# Designing a minibinder against YabP

The target is the sporulation protein YabP from a Clostridiales bacterium. The site in question consists mostly of beta strands and their adjoining loops.

Target sequence: MEKIIKEDNQNKNTIESILLNNRKYLKLEGIVEVISTSDTTIYLRLKDTSLCITGEKINIVKLDINSGILEAEGKFSLIKFGKSGNFFKRLFK

Starting design, a helical minibinder of 88 residues: SAGIISILAIYARQIQPGGNELEKVRELLRELIRRLDDEREARRLRREIERAESLRDIARELKDYIRRAVEAGKVPPTNNVRAALALN

Predicted complex (target, then binder):
């Protein structure tokens, strides 16, 4: 039997998706890391960028980093891709 | 920081006993604990996580750490924190 597992080569970071129902239920797929959370924000990392989600009364009801899934409830108002720090190379240091 | 403690609270609610997940959970928590800025309490939690023999023990130690952090004012009682502390 061949030892080559082609699915693994294809599926390391398969699909990023965002599902937002009525701005009250959020499901994310393809997340790599959760950076921090609060009642008003979720900061997280995707494969090539970051994601900031802002709202009120945010409650994360499922987090499975092995499958890259996050589910949350709340009143969501903003979904922003990319770091504020995309310009961190612009800063003199 | 308060954000890392909130992530710990999410994991405290989700930890399930069984399987070989103990070492995966331990490795994840090791990384999160390294990012905490409360050196004394973080070291205490690290020791208990390394000594733990079950996921149930880990969940208990996380809950205890989170409770002390709330009492010390290091994290606000967010929804995830409250939910984690409500589970016994």
């Amino acid at each position: 039997m061949e030892k080559i597992i082609k699915e693994d080569n294809q599926n390391k970071n398969t699909i990023e998706s965002i599902l937002l129902n009525n701005r009250k239920y959020l499901k994310l797929e393809g997340i790599v890391e959760v950076i921090s959370t609060s009642d008003t924000t979720i900061y997280l990392r995707l494969k090539d960028t970051s994601l900031c989600i802002t709202g009120e009364k945010i409650n994360i009801v499922k987090l499975d980093i092995n499958s890259g899934i996050l589910e949350a409830e709340g009143k969501f108002s903003l979904i922003k891709f990319g770091k504020s720090g995309n310009f961190f190379k612009r800063l003199f240091k | 920081s308060a954000g890392i403690i909130s992530i710990l609270a999410i994991y405290a609610r989700q930890i399930q006993p069984g399987g070989n997940e103990l070492e995966k959970v331990r490795e994840l928590l090791r990384e999160l604990i390294r990012r905490l800025d409360d050196e004394r309490e973080a070291r205490r939690l690290r020791r208990e996580i390394e000594r733990a023999e079950s996921l149930r023990d880990i969940a208990r130690e996380l809950k205890d750490y989170i409770r002390r952090a709330v009492e010390a004012g290091k994290v606000p009682p967010t929804n995830n924190v409250r939910a984690a502390l409500a589970l016994n």

All structures and binding effects described here come from a structure prediction model, and none has been measured in the lab. Edits are always to the binder, and each variant is compared with the best design so far, called the reference.

## Helices 1 and 2

The first variant has leucine in place of Tyr11 on helix 1 and threonine in place of Arg35 on helix 2. The starting design has no reliable placement on the target, so its residues have no assignable contacts. The pair is computed to be unfavorable, and the placement stays uncertain.

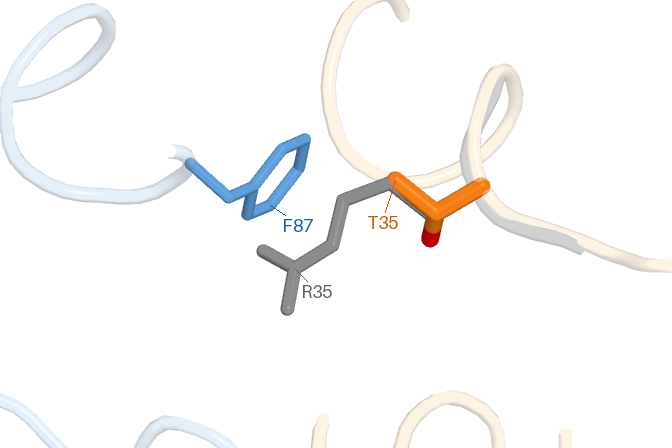
Threonine in place of Arg35 near target Phe87, with the old binder overlaid on the new pose (old side chain gray, new orange, target blue). These views use one predicted model apiece and draw its polar contacts as dashes; a bond that most other predictions lack is treated as absent in the text.

Next come leucine in place of Gln14, on helix 1, and glutamate in place of Arg35. This variant is expected to be a weaker binder, with no dependable contacts to explain why.

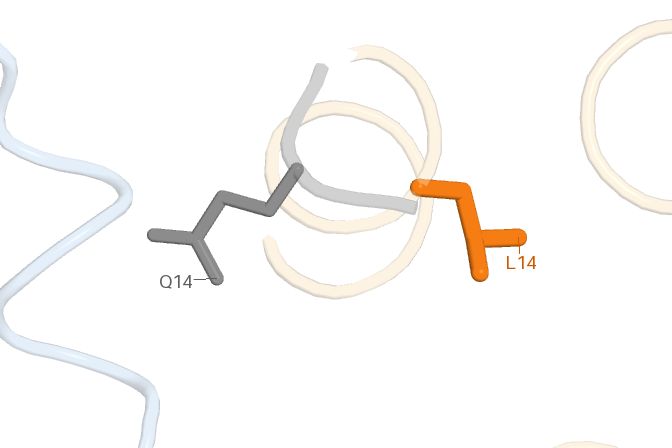
Leucine in place of Gln14, with the old binder overlaid on the new pose and no target residue close enough to draw.

With histidine in place of Ile4, early in helix 1, and phenylalanine in place of Arg35, the prediction is also for weaker binding. The pose remains unresolved. Losing Arg35 may be a shared cost, but a second edit accompanies it each time.

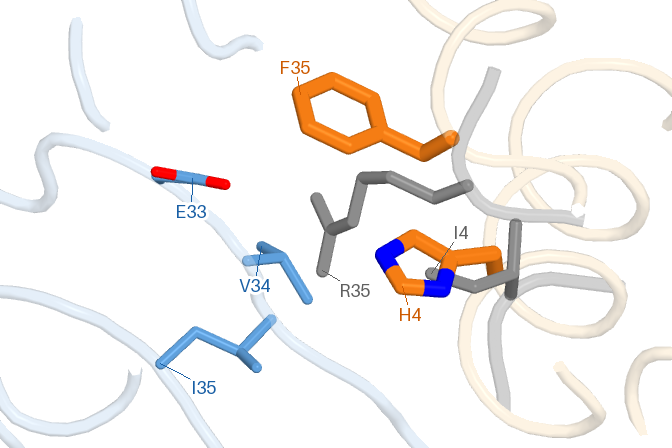
Phenylalanine in place of Arg35 and histidine in place of Ile4, with target Glu33, Val34 and Ile35.

## Helix 1, helix 5 and the adjoining loop

Methionine in place of Ile10 on helix 1 is paired with tyrosine in place of Asn79 on helix 5. The result is computed to be unfavorable, and the binder still finds no definite position.

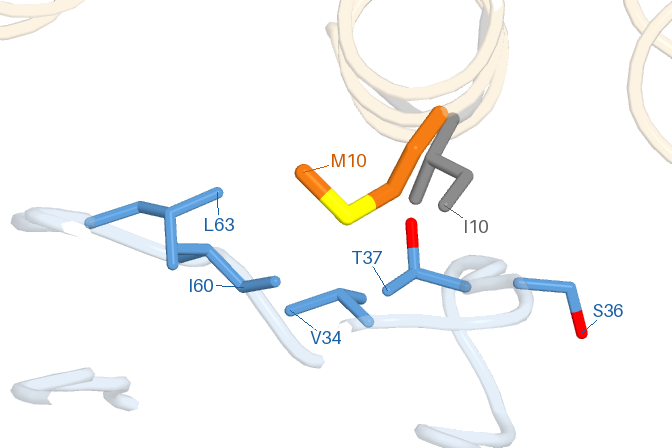
Methionine in place of Ile10 near target Val34, Ile60 and Leu63, with the old binder overlaid on the new pose.

Leucine in place of Gln14 returns, now with valine in place of Thr78 in the loop before helix 5. A weaker binder is expected. Making these polar positions hydrophobic yields no trustworthy interface.

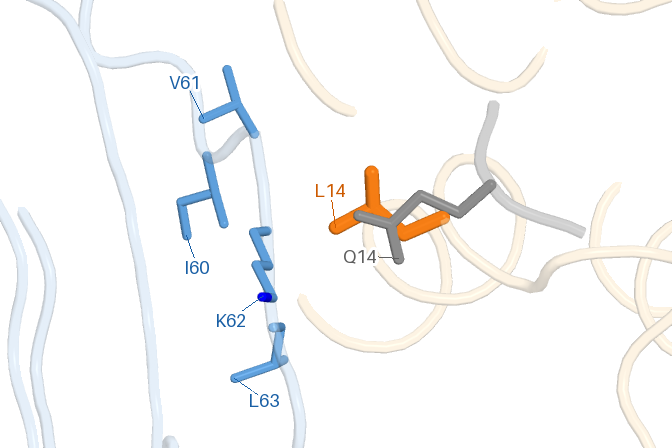
Leucine in place of Gln14, with target Ile60 through Leu63.

Another variant puts glutamine in place of Ile10 and tryptophan in place of Asn80 on helix 5. It is computed to be unfavorable, with docking too uncertain to suggest a cause.

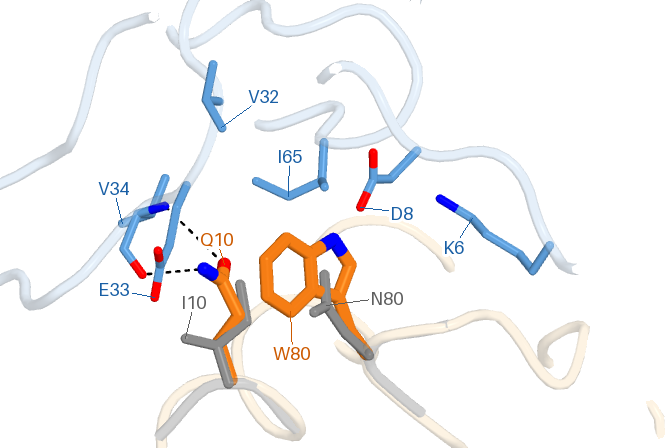
Glutamine in place of Ile10 and tryptophan in place of Asn80, with target Val32 through Val34 and Ile65, and the old binder overlaid on the new pose.

Glutamate in place of Arg13 on helix 1 comes with arginine in place of Ala83 on helix 5. This is expected to be a much stronger binder, and it becomes the reference. In a pose that can now be interpreted, Arg83 lies against target Asn59 and hydrogen bonds to it, while Glu13 has no consistent partner. Arginine's long reach plausibly helps seat helix 5, although the two edits are not separated.

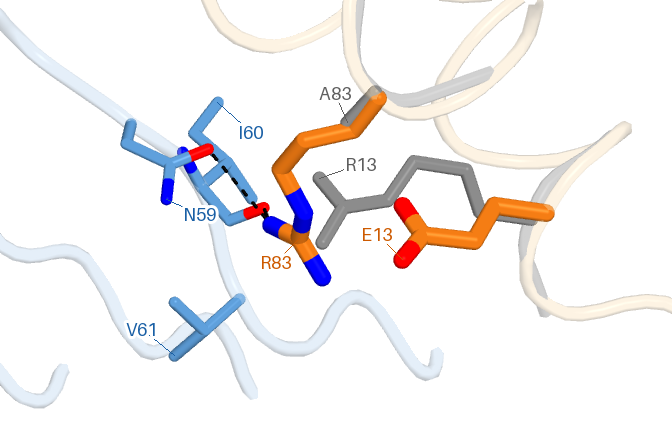
Arginine in place of Ala83 and glutamate in place of Arg13, with target Asn59, Ile60 and Val61.

## Around target Thr37, Asp39 and Asn59

The next edits are isoleucine in place of Gly3 and arginine in place of Asn79. Gly3, on helix 1, only grazes target Ser36 and Thr37. Asn79 hydrogen bonds through its backbone to target Asp39, bonds to the backbone of target Lys57 and Ile58, and rests on Asn59.

The combination is computed to be unfavorable. Ile3 meets target Ile35 and Ser36, and Arg79 keeps the Asp39 bond but brings its positive charge beside target Lys57. The pose shifts: binder Tyr11 gains a hydrogen bond to the backbone of target Ile65, Arg35 loses one to the backbone of target Ile35, and Arg83 leaves target Asn59. Charge repulsion, added bulk at position 3, or both may be responsible.

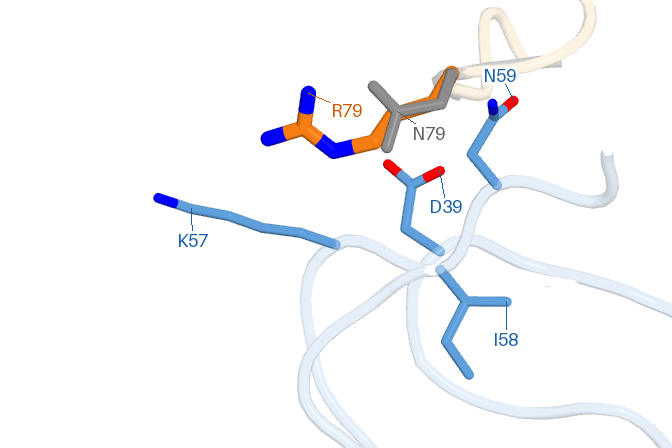
Arginine in place of Asn79, with target Asp39 and Lys57 through Asn59.

Serine in place of Gly3 is combined with leucine in place of Gln14, a residue that leans on target Lys62 and Leu63 and hydrogen bonds to the Leu63 backbone. Predicted binding is far weaker, and the pose becomes unreliable. Leucine's side chain cannot make that bond, though serine may also contribute.

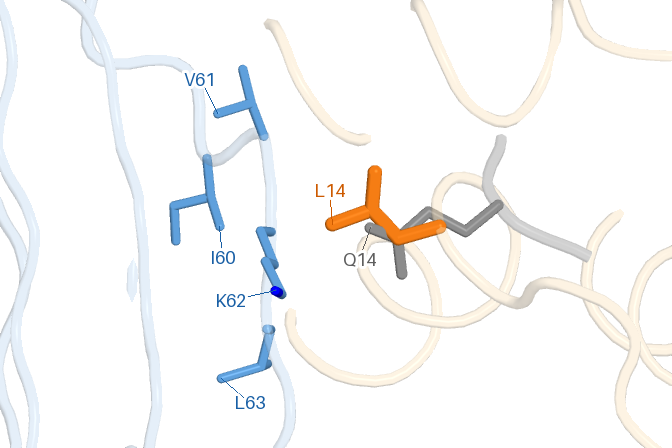
Leucine in place of Gln14, with target Ile60 through Leu63.

Then come asparagine in place of Ser6, which brushes target Thr37 from helix 1, and lysine in place of Ala59, which has no regular target contact from helix 4. The pair is computed to be highly favorable, and both edits enter the reference. Asn6 sits against Thr37 and hydrogen bonds to it, although binder Asn79 loses its bond to the target Ile58 backbone. The longer amide probably spans a gap that serine cannot. Binder Lys59 makes no lasting contact, but an indirect contribution is possible.

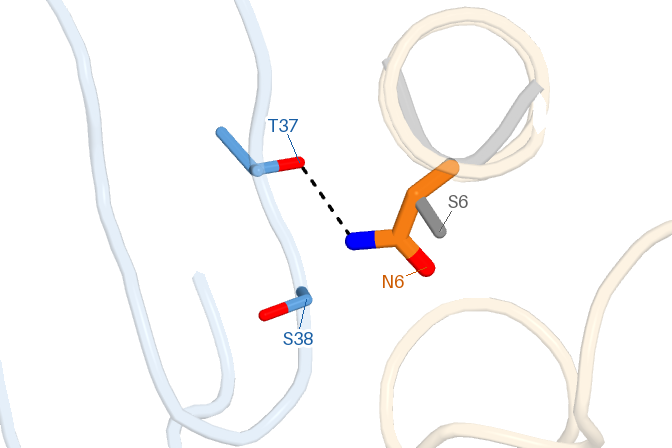
Asparagine in place of Ser6, with target Thr37 and Ser38.

Lysine in place of Asn6 and glutamate in place of Arg35 change the partner of target Thr37 and a residue that forms a salt bridge with target Glu33. A much weaker binder is expected, and no reliable pose remains. Glutamate would face a like charge, and lysine may be too long to reproduce asparagine's bond.

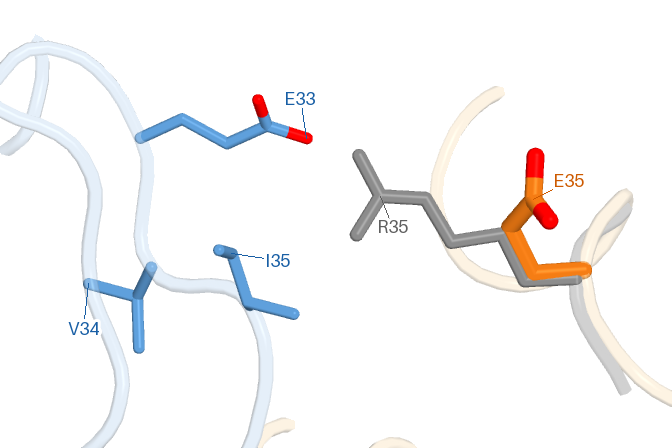
Glutamate in place of Arg35 near target Glu33 through Ile35, with the variant overlaid on the earlier pose.

The following variant has glutamine in place of both Asn6 and Thr78, which touch target Thr37 and Asp39 respectively. It is computed to be strongly unfavorable and loses its defined placement. Glutamine keeps the amide at position 6, so length may matter there, but the loop edit could equally be the cause.

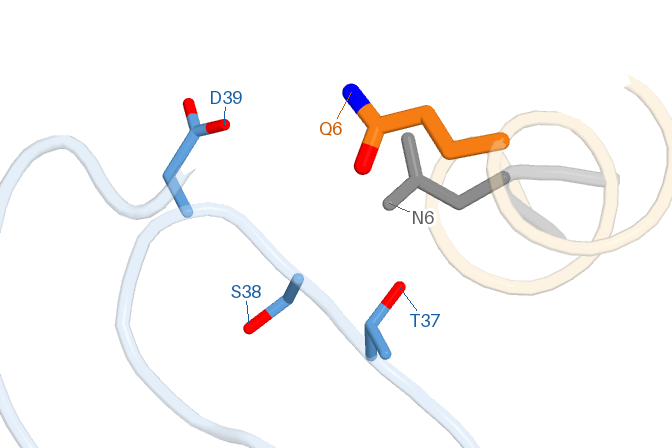
Glutamine in place of Asn6, with target Thr37, Ser38 and Asp39.

Leucine in place of Gln14 is now joined by glutamate in place of Asn79. The old residues hydrogen bond to the target backbone at Leu63 and Lys57 respectively. Binding is expected to be far weaker. Leu14 contacts target Lys62 and Leu63, and Glu79 lies along Lys57 through Asn59, but both of those bonds are gone. Glu79 keeps its backbone bond to target Asp39 while placing a negative charge near it, a likely penalty.

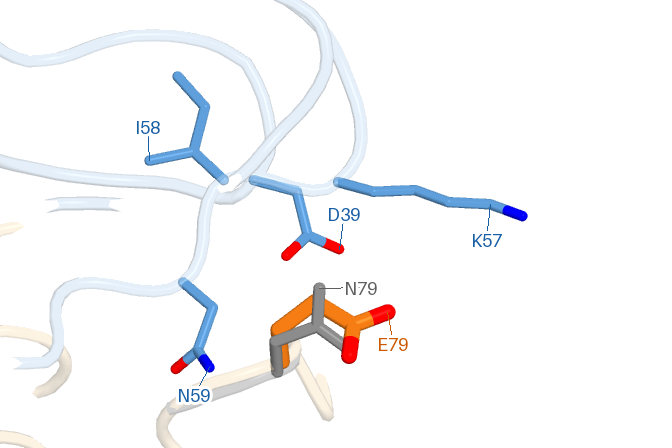
Glutamate in place of Asn79, with target Asp39 and Lys57 through Asn59.

Lysine in place of Asn6, the Thr37 partner, is tried with valine in place of Arg83, which in this reference only skims target Asn59 through Val61. The computed effect is very unfavorable, leaving the docking uncertain. This again fits a preference for asparagine at position 6, though valine may also suit helix 5 poorly.

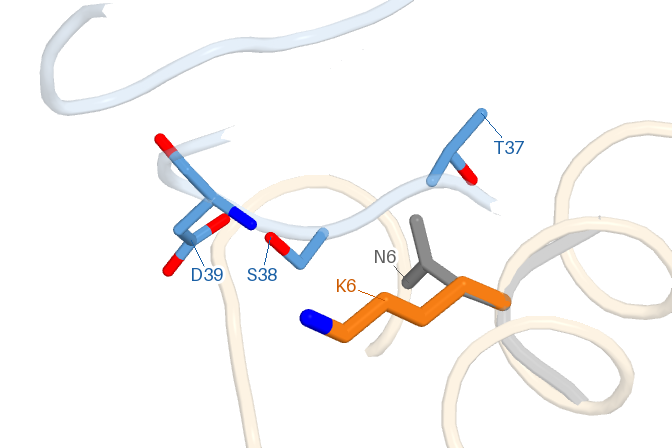
Lysine in place of Asn6 near target Thr37 through Asp39, with the variant overlaid on the earlier pose.

Arginine in place of Glu13 restores the starting residue at a position without steady contacts. It comes with glutamine in place of Asn79, which touches target Asp39, Lys57 and Asn59. This variant is expected to be a stronger binder and becomes the reference.

Gln79 keeps the backbone bond to Asp39, gives up the bond to Lys57, and lies along target Lys57, Ile58 and Asn59. It covers the same residues as glutamate, so the benefit may be broader packing without repulsion. Arg13 has no persistent partner, yet its charge could contribute.

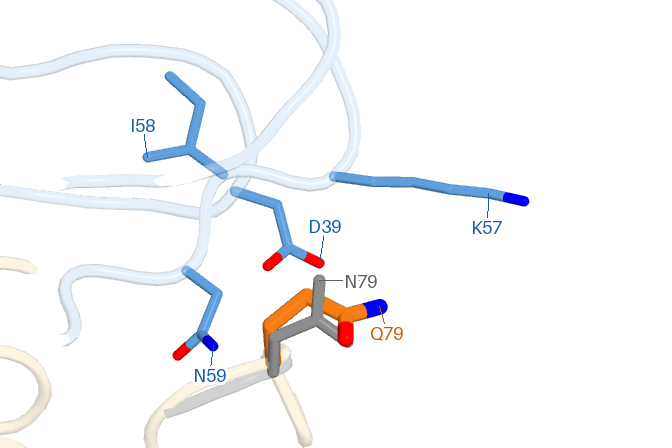
Glutamine in place of Asn79, with target Asp39 and Lys57 through Asn59.

## Around target Val34, Ile60 and Leu63

Valine in place of Ile7 on helix 1 accompanies methionine in place of Leu28 on helix 2. Ile7 rests on target Val34, while Leu28 just reaches target Ile65. The edits are computed to be unfavorable. Val7 contacts target Ser36 and Thr37 instead, Met28 stays peripheral, and binder Gly3 gains a backbone-to-backbone hydrogen bond with Thr37. That bond may not repay the lost hydrophobic contact.

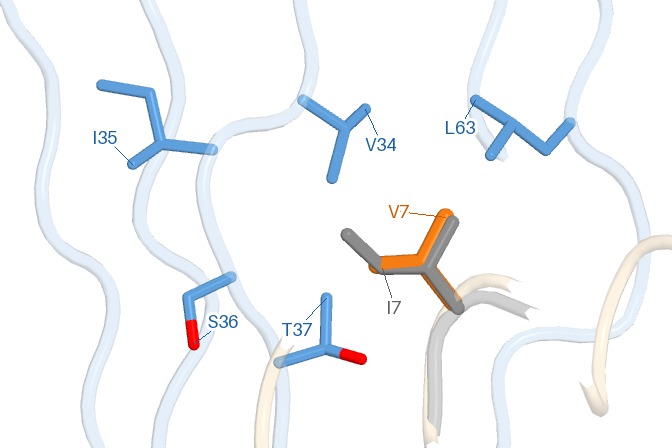
Valine in place of Ile7, with target Val34 through Thr37 and Leu63.

Next are alanine in place of Gly3, beside target Ser36 and Thr37, and phenylalanine in place of Tyr11, which sits on target Leu63. The expectation is a much weaker binder. Ala3 presses on Ser36, and Phe11 retains Leu63. Binder Arg13 gains hydrogen bonds to target Asn59 and the Ile60 backbone, and Gln14 reaches target Lys62.

However, binder Asn6, Arg35 and Asn80 lose their hydrogen bonds to target Thr37, the Ile35 backbone and Asn59 respectively. Either the added methyl or the missing hydroxyl may disturb this network.

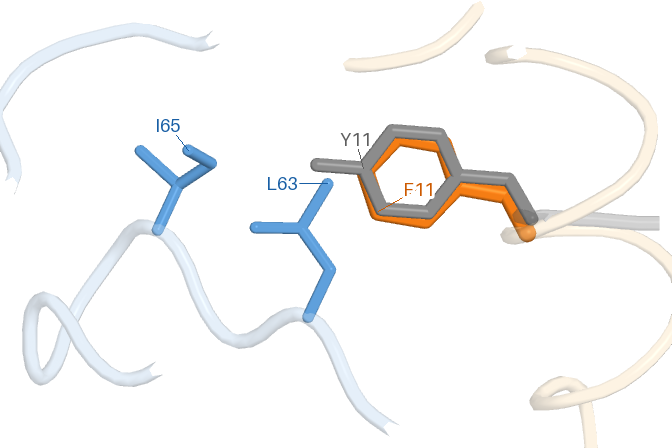
Phenylalanine in place of Tyr11, with target Leu63 and Ile65.

Valine in place of Ile10 is paired with tyrosine in place of Gln14. Ile10 nestles against target Ile60 and Leu63, and Gln14 bonds to the Leu63 backbone. This is computed to be strongly unfavorable, with no dependable pose. Valine may underfill the hydrophobic patch, while tyrosine is unlikely to match glutamine's bonding geometry.

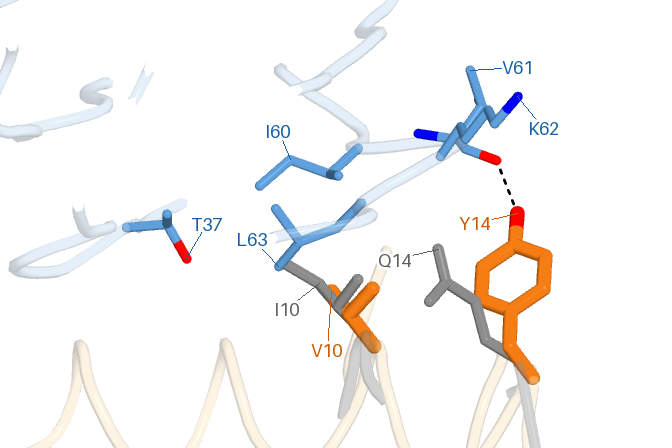
Tyrosine in place of Gln14 and valine in place of Ile10, with target Thr37 and Ile60 through Leu63.

Methionine in place of Ile10, on that same patch, comes with aspartate in place of Asn80, which touches target Ile60 and hydrogen bonds to its backbone and to Asn59. A far weaker binder is predicted, and its position is unresolved. Aspartate lacks asparagine's side-chain hydrogen bond donor, and flexible methionine may fit less snugly than isoleucine.

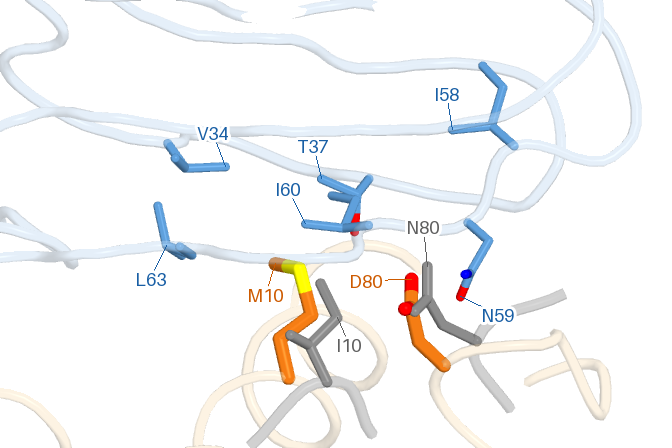
Methionine in place of Ile10 and aspartate in place of Asn80, with target Val34, Asn59, Ile60 and Leu63.

## The whole interface

The best design has asparagine in place of Ser6, lysine in place of Ala59, glutamine in place of Asn79 and arginine in place of Ala83. Its interface is modelled with confidence, and it is expected to be a much stronger binder than the start.

Final sequence: SAGIINILAIYARQIQPGGNELEKVRELLRELIRRLDDEREARRLRREIERAESLRDIKRELKDYIRRAVEAGKVPPTQNVRRALALN

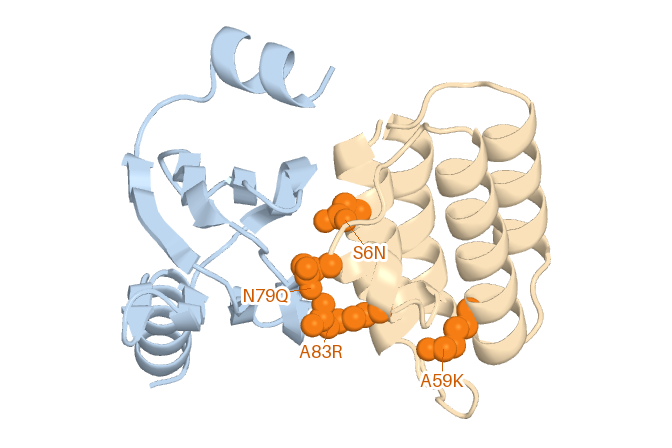
The final complex, with the target pale blue, the binder pale orange and side chains that differ from the start as orange spheres.

Because the edits come in pairs, preferences at single positions are inferences. On helix 1, the predictions favor hydrophobic side chains large enough to reach the target's strands: Ile7 on Val34, Ile10 on Ile60 and Leu63, and Tyr11 on Leu63. Neutral amides flank them, with Asn6 bonding to target Thr37 and Gln14 to the Leu63 backbone. On helix 2, positively charged Arg35 pairs with target Glu33 and bonds to the Ile35 backbone.

Around helix 5, the favored residues are polar: Thr78 against target Asp39, the amides Gln79 and Asn80 along target Lys57 through Ile60, and Arg83 on target Asn59.

The predictions argue against either charge at binder position 79, which lies near both target Asp39 and Lys57. They also disfavor variants that enlarge Gly3, lengthen Asn6, shorten Ile7 or Ile10, or replace Gln14, Arg35 or Asn80.